Designing a minibinder against a cyclic nucleotide-binding domain-containing protein

A largely nonpolar surface with charged side chains scattered through it poses a chemical problem: a binder has to cover the greasy parts without burying charges unpaired. Such was the mostly helical site on this target, a cyclic nucleotide-binding domain-containing protein from Azospirillaceae. Nothing here was measured; every structure and outcome was predicted.

The target sequence: MAEGILNRKFVPAGKQLFLTGDRGEHMYLVQSGRIRIWRGEPEHPVVLAEVGPNCLFGEMALIDEGTRSACAHAVEDTTLIVISGEKVRQRLADADPFVASIVRILARNLRAANDHLEGLMGQVLAVSAIKAREIAPNEDVKTLSSGAAEE

The starting binder, of 91 residues: MEELIKKLEGMTPEEIMREMLNVLIKNAEDEEEKKVFEELRKKVSEGDFNGKDMSPEVIATLALHVVLAIIFDDPELYKANVAQVIKVVKN

Structure prediction before any mutation:
Amino acid sequence: MAEGILNRKFVPAGKQLFLTGDRGEHMYLVQSGRIRIWRGEPEHPVVLAEVGPNCLFGEMALIDEGTRSACAHAVEDTTLIVISGEKVRQRLADADPFVASIVRILARNLRAANDHLEGLMGQVLAVSAIKAREIAPNEDVKTLSSGAAEE
Amino acid sequence: MEELIKKLEGMTPEEIMREMLNVLIKNAEDEEEKKVFEELRKKVSEGDFNGKDMSPEVIATLALHVVLAIIFDDPELYKANVAQVIKVVKN
């Protein structure tokens, strides 16, 4: 039943798996459960994705920089298959160089886009707080999603 | 090969996504998968991200995961990630 050197990891509902800036030594495949990928302030998280069974996550730290670009926590009790960062890098090194280059560039572009999204959300929250102080609390903050925010 | 790789470094994010989708189309296992990836490539080329639950970042992430499954040579991982692409395209 065991698949050689692959390890399983259990993450209880509500527990953090990693935080932005952590060294990324592994990527993961969700065997069961659900992981939320997010950035920003815990009180105002920017949710980048939710990852369910048979889906990968944690790959960008291994492809691009070695540090986590987002936080990950379990939404429900989750079992993960742990994939070694050494194995990932070896597979990329052995892959068609053209394909490997596309993968690295795309991962870099995704990190840049996620950084931009977090910046826009921070600007929306700041504008909404200023408006609440000037007019009234809780004016329509939820509808300031995109378009009007600064870069 | 090195000339092609250098060309990639100058590409826009949209052009890179198109090249990623070209890889997926070449590696598609059947005609249904191929048509799904071709539809996704068309949406990227037209800038058609107006469908609900669809964004350039979501599309890029899904495509990346399918390519990683190809690189890992893992059929179960491949099928799972392709199924997610199909859901987004058919939504």

Binder helices 1 and 2 lay along the target helix that begins at P97. Binder helix 4 reached from there to target E59 and R91, and binder helix 5 met the target strands bearing L29 and L56. Each mutant was made from the best design so far, and its edits were carried forward only if it improved on that design.

The call for L8->M, E9->W and P13->Y was that predicted binding fell sharply. Binder L8 had rested against target F98, S101 and I102, binder E9 had formed a salt bridge with target R108, and binder P13 had met target N109. The mutant could not be placed reliably. Losing the charge pair may have contributed.

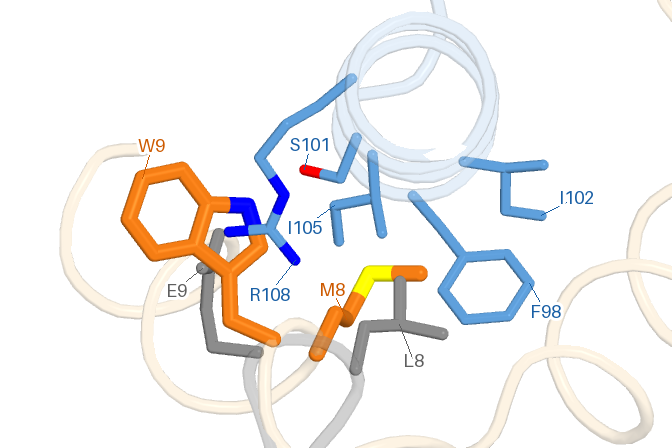
L8->M and E9->W near target F98, I102 and R108, with old side chains gray, new ones orange and target residues blue. These views use one predicted model apiece and draw its polar contacts as dashes; some don't hold up in repeat predictions, and the text doesn't count them.

What I16->R and L68->F produced was much weaker predicted binding. Binder I16 had lain against target I105 and L106, and binder L68 against target E59 and I63. No dependable complex emerged. A charge among nonpolar neighbors and a ring too bulky for its space were both plausible causes.

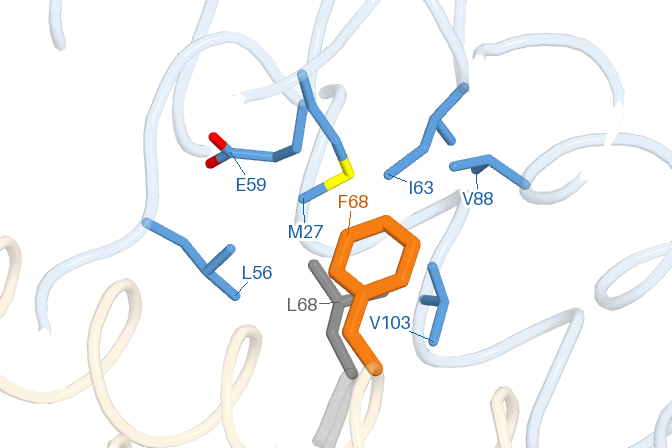
L68->F among target L56, E59, I63 and V103.

L4->K and Q84->R, compared with the best design so far, gave tighter predicted binding, and both were kept. Binder position 4 still touched target F98, and position 84 still touched target C55, while binder I71 lost target V99. Lysine and arginine can lay their carbon stems on a surface and leave their charges in water, but the contacts did not explain the gain.

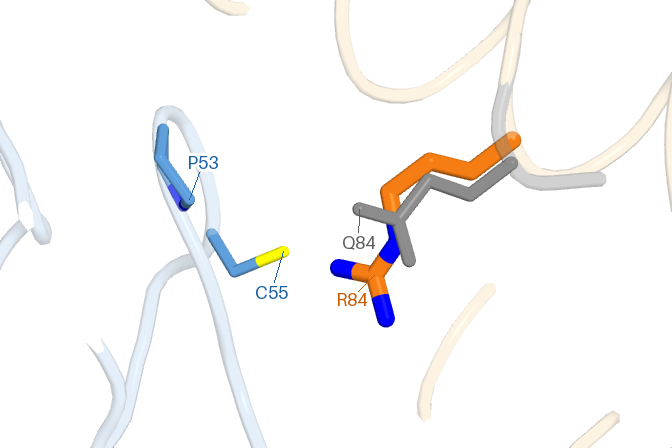
Q84->R beside target P53 and C55.

For I16->F with M20->L, predicted binding went down. Binder F16 added target I102 to the old contacts with I105 and L106, whereas binder L20 kept target I102 and L106 but lost V103. Binder P13 and E19 also lost their contacts, so the new shapes may have reseated helix 2.

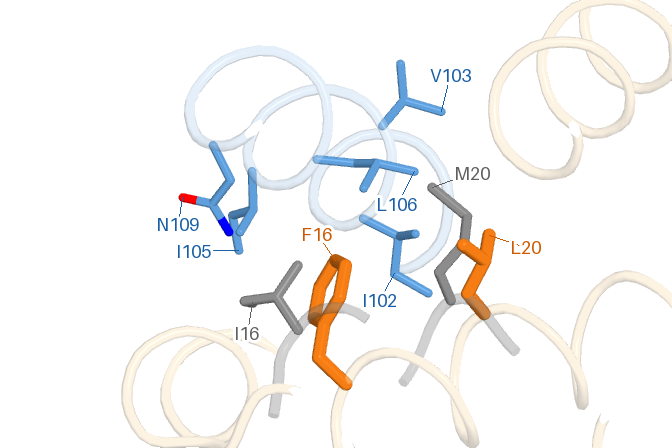
I16->F and M20->L against target I102, V103, I105 and L106.

What came of I5->S and L77->S was a large loss in predicted binding. Binder I5 had covered target P97 and F98, and serine made no lasting contact. Binder L77 had covered target L29 and L56, and serine only grazed L29. Both small polar replacements probably left nonpolar surface uncovered.

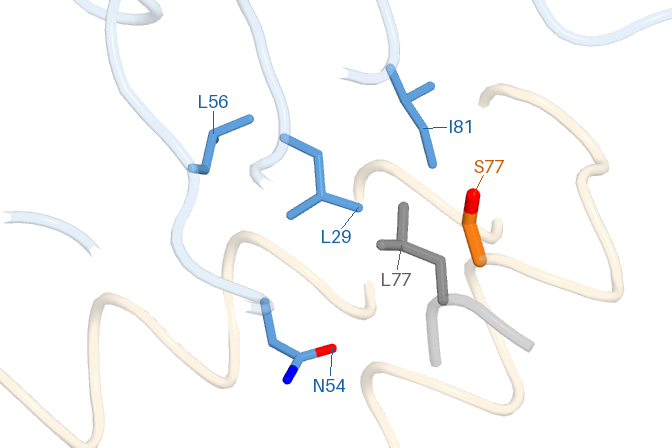
L77->S near target L29, N54 and L56.

P13->I, D30->N and D74->S, set against the best design so far, produced looser predicted binding. Binder I13 kept target N109 and added L106. Binder position 30 had no steady partner before or after, and position 74 lost a faint touch on target M1. The contacts offered no clear cause.

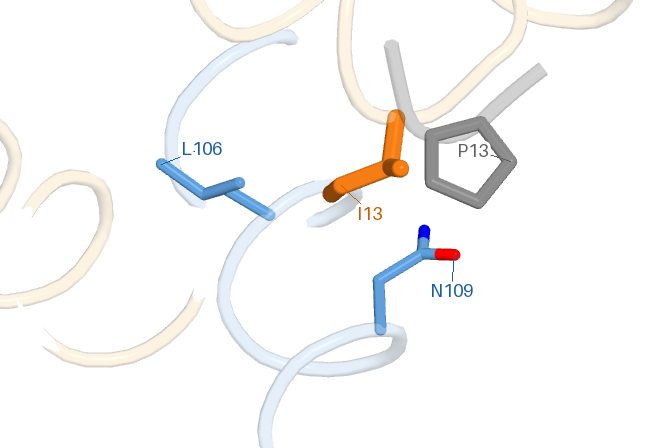
P13->I beside target L106 and N109.

The verdict on A60->L and L77->N was a steep drop in predicted binding. The small binder A60 had sat against target L106 and L110, where leucine may not have fitted, and asparagine put a polar amide where binder L77 had met target L29 and L56. The new arrangement was too uncertain to check either idea.

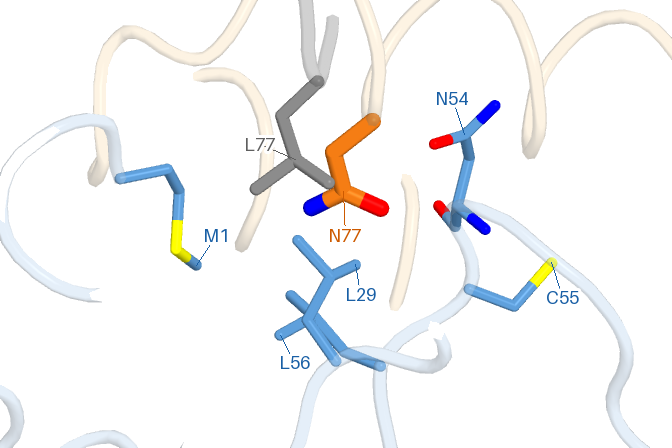
L77->N near target L29, N54, C55 and L56.

What E19->D and L77->M yielded was far weaker modelled binding. Binder E19 had leaned on target I102, but the shorter aspartate only brushed it and F98. Binder M77 retained target L29 and L56, yet binder H65 and L68 lost their packing against target E59. Even these conservative edits seemed to disturb the fit elsewhere.

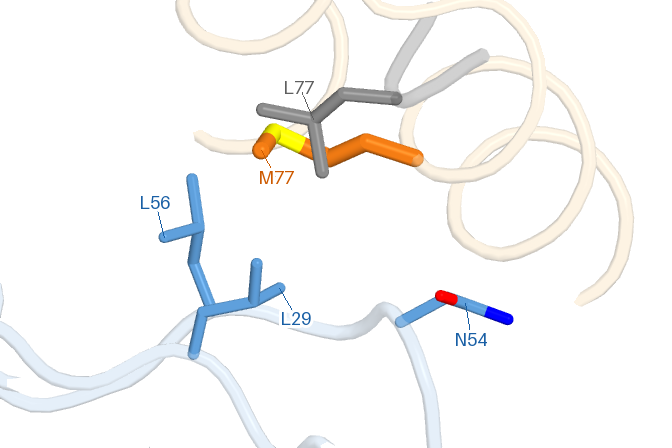
L77->M beside target L29, N54 and L56.

E19->Y and L77->K, relative to the best design so far, produced much looser predicted binding, with no trustworthy placement. Tyrosine brought a bulky ring to the position facing target I102, and lysine brought a charge to the one facing target L29 and L56, which would probably be costly to bury.

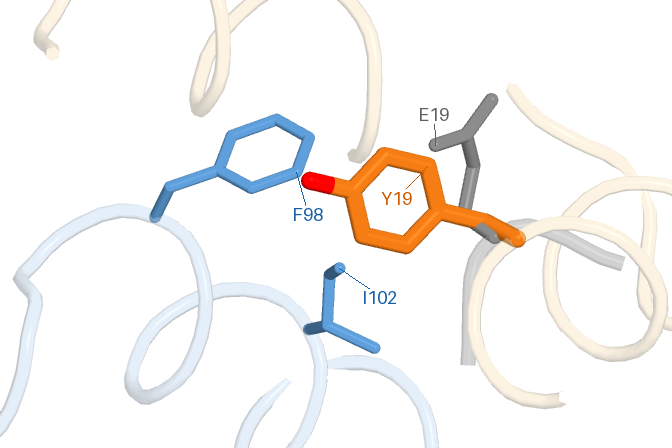
E19->Y near target F98 and I102, with the mutant laid onto the earlier design's pose.

The call on I5->V and N81->D was that predicted binding was far down. Binder I5 had touched target P97 and F98, while binder N81 had only skimmed target N54. The mutant found no convincing position on the target, and the old contacts hardly explained so large a loss, though the new charge was a suspect.

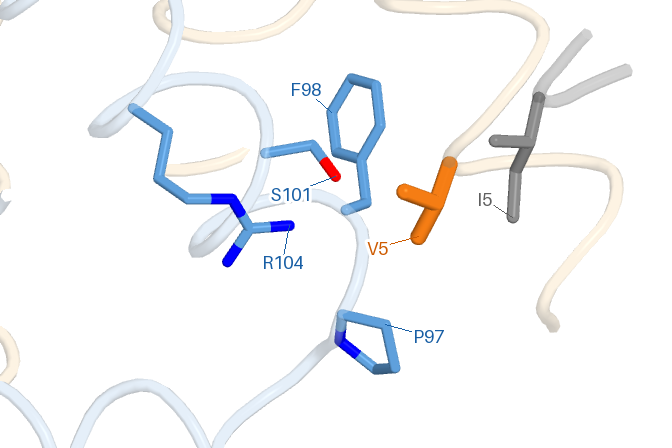
I5->V near target P97, F98 and S101.

What I16->L and D74->E produced was weaker predicted binding. Binder L16 added target I102 to I105 and L106, and binder position 74 traded a faint contact with target M1 for one with target L6. Binder P13 and E19 lost their contacts, as they had alongside F16, suggesting that isoleucine's shape helped seat helix 2.

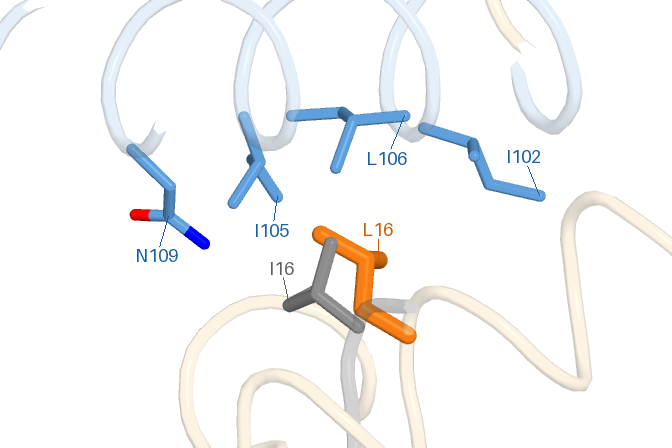
I16->L against target I102, I105 and L106.

L8->W, T61->L and N81->L, compared with the best design so far, loosened predicted binding greatly. Binder L8 had nestled among target F98, S101 and I102, while binder T61 and N81 had just reached target L110 and N54, respectively. Added bulk may have crowded the interface, but the complex was too poorly defined to tell.

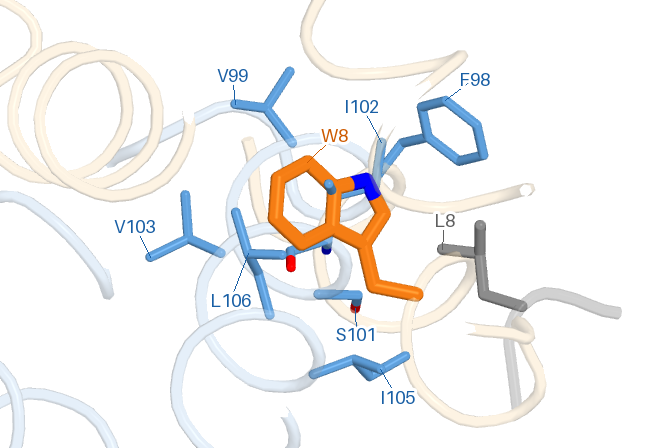
L8->W near target F98, S101 and I102, with the mutant laid onto the earlier design's pose.

For H65->A with R84->T, the prediction was that binding fell a long way. Binder H65 had lain against target L56 and E59 and hydrogen-bonded to E59; alanine did neither. Binder T84 left target C55 and hydrogen-bonded to target N54, and the whole binder shifted. Depriving the target carboxylate of its partner was a plausible cause.

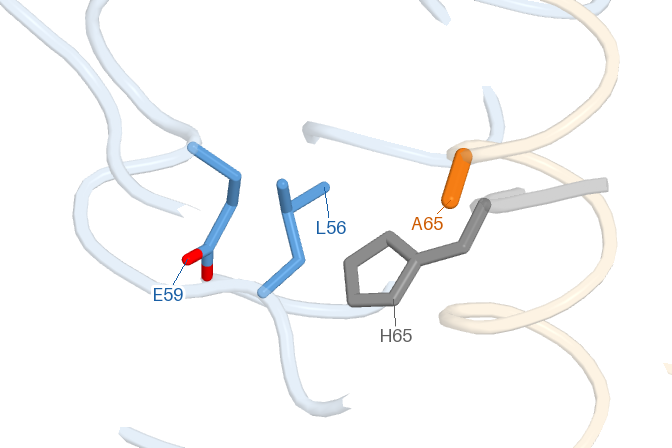
H65->A beside target L56 and E59.

What E57->L, F72->L and E76->I brought was tighter predicted binding, and all three were kept. Binder L57 touched target L110 and A113 more lightly than glutamate had. Binder L72 kept target V88 and R91 and gained K87, giving up M27 and a backbone hydrogen bond to R91. Binder position 76 still had no steady contact, while binder I71 gained target L92. The smaller residue at 72 or the removal of two acids may have helped, but no edit was tested alone.

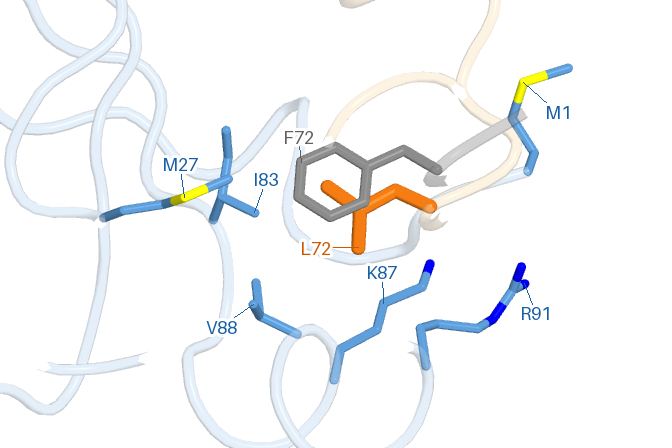
F72->L among target M27, K87, V88 and R91.

V67->F and N81->I, against the best design so far, produced far looser predicted binding. Binder V67 had touched only target V103, whereas the ring also reached V99, I102 and L106. Binder I81 settled against target L56. However, binder I5 lost target P97 and F98, and binder L8 lost target S101, so the added bulk may have displaced helix 1.

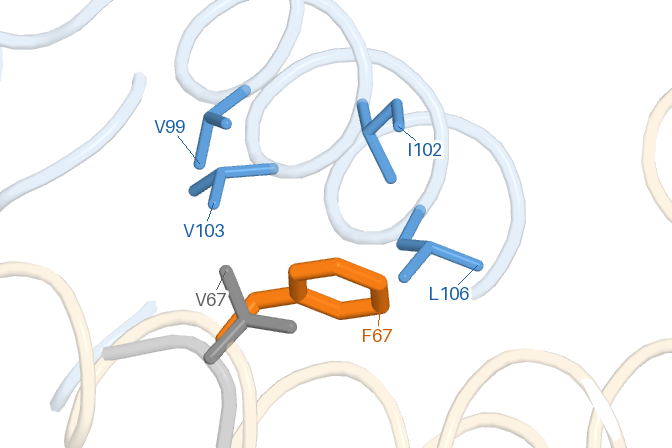
V67->F among target V99, I102, V103 and L106.

The call for K4->F and I5->L was that predicted binding went down. Binder F4 covered target P97 as well as F98, while binder L5 left that pair for target S101 and I105. Binder P13 and E19 lost contacts, suggesting that rearranging helix 1 came at a cost to helix 2.

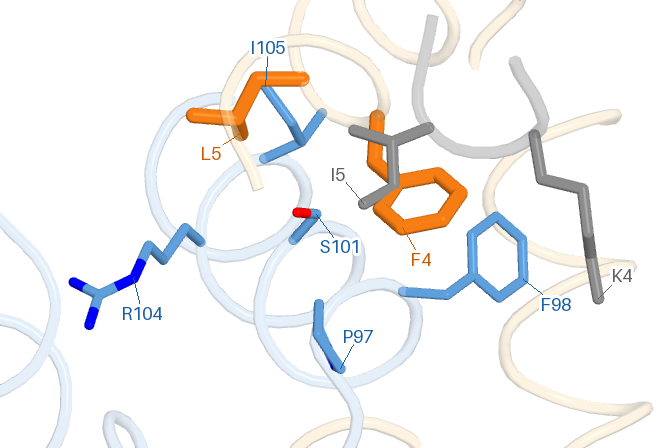
K4->F and I5->L near target P97, F98, S101 and I105, with the old binder laid onto the new pose.

What M20->G and A83->K produced was tighter predicted binding, and both were kept. Binder M20 had touched target I102, V103 and L106, whereas glycine merely grazed I102. Binder K83 gained a light touch on target N54. Meanwhile, binder L64 gained target L106, A107 and L110. Removing the methionine perhaps let helix 4 settle closer, which the bulkier leucine tried earlier would have allowed less, though the effects of the two edits could not be separated.

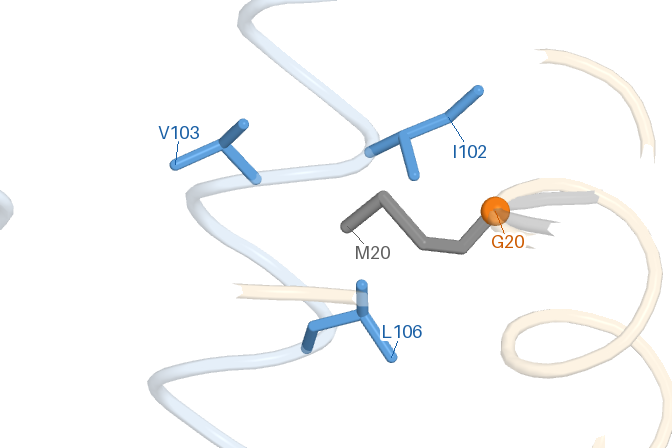
M20->G beside target I102, V103 and L106.

P13->I and E14->P, compared with the best design so far, produced looser predicted binding. Binder I13 met target N109 more fully than proline had, position 14 stayed out of contact, and binder L64 lost target I63. Moving the proline along by one residue may have altered the start of helix 2.

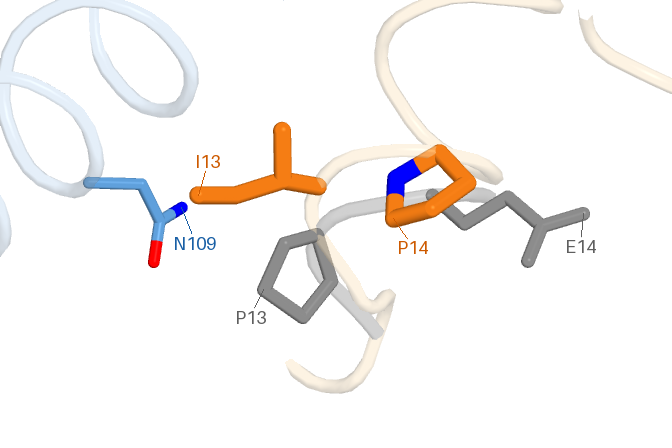
P13->I and E14->P near target N109.

The best design overall carried L4->K, M20->G, E57->L, F72->L, E76->I, A83->K and Q84->R. It was predicted to bind far better than the starting binder, and its interface was modelled with confidence.

Its sequence: MEEKIKKLEGMTPEEIMREGLNVLIKNAEDEEEKKVFEELRKKVSEGDFNGKDMSPLVIATLALHVVLAIILDDPILYKANVKRVIKVVKN

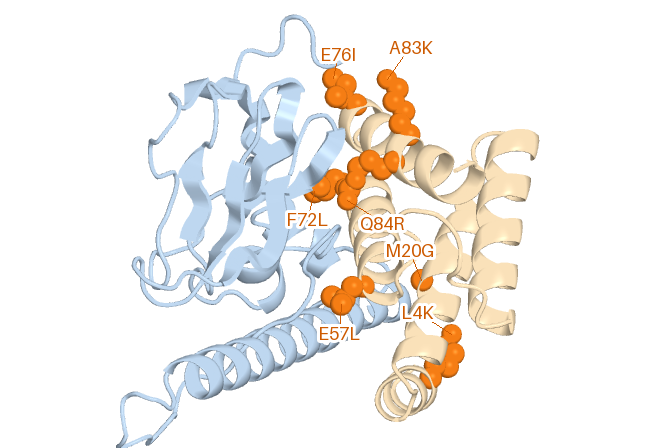
The whole final complex, with the target pale blue, the binder pale orange and the side chains that differ from the start as orange spheres.

The predictions favored a broad nonpolar face built from moderately sized side chains. Binder I5, L8, I16 and V23 followed the target helix from P97 to L106. Binder A60, L64, V67 and L68 covered the region around target V103 and L110, binder I71 and L72 met the target stretch from V88 to V99, and binder L77 lay on target L29, L56 and I83. The favored polar partners were binder H65 for target E59 and binder E9 for target R108. Long, positively charged side chains were accommodated at binder positions 4, 83 and 84, as were glycine at 20 and aliphatic residues at 57 and 76.

The predictions disfavored mutants with extra bulk at binder positions 8, 60 or 67, or without the histidine at 65. Every mutant that replaced binder I5, P13, I16, E19, L77 or N81 also fared worse, even when the replacement was chemically similar. Because edits always came in groups, these preferences remained inferences. Taken together, they favored keeping the polar pairs and fitting shape closely across the whole site over enlarging one side chain to touch more of the target.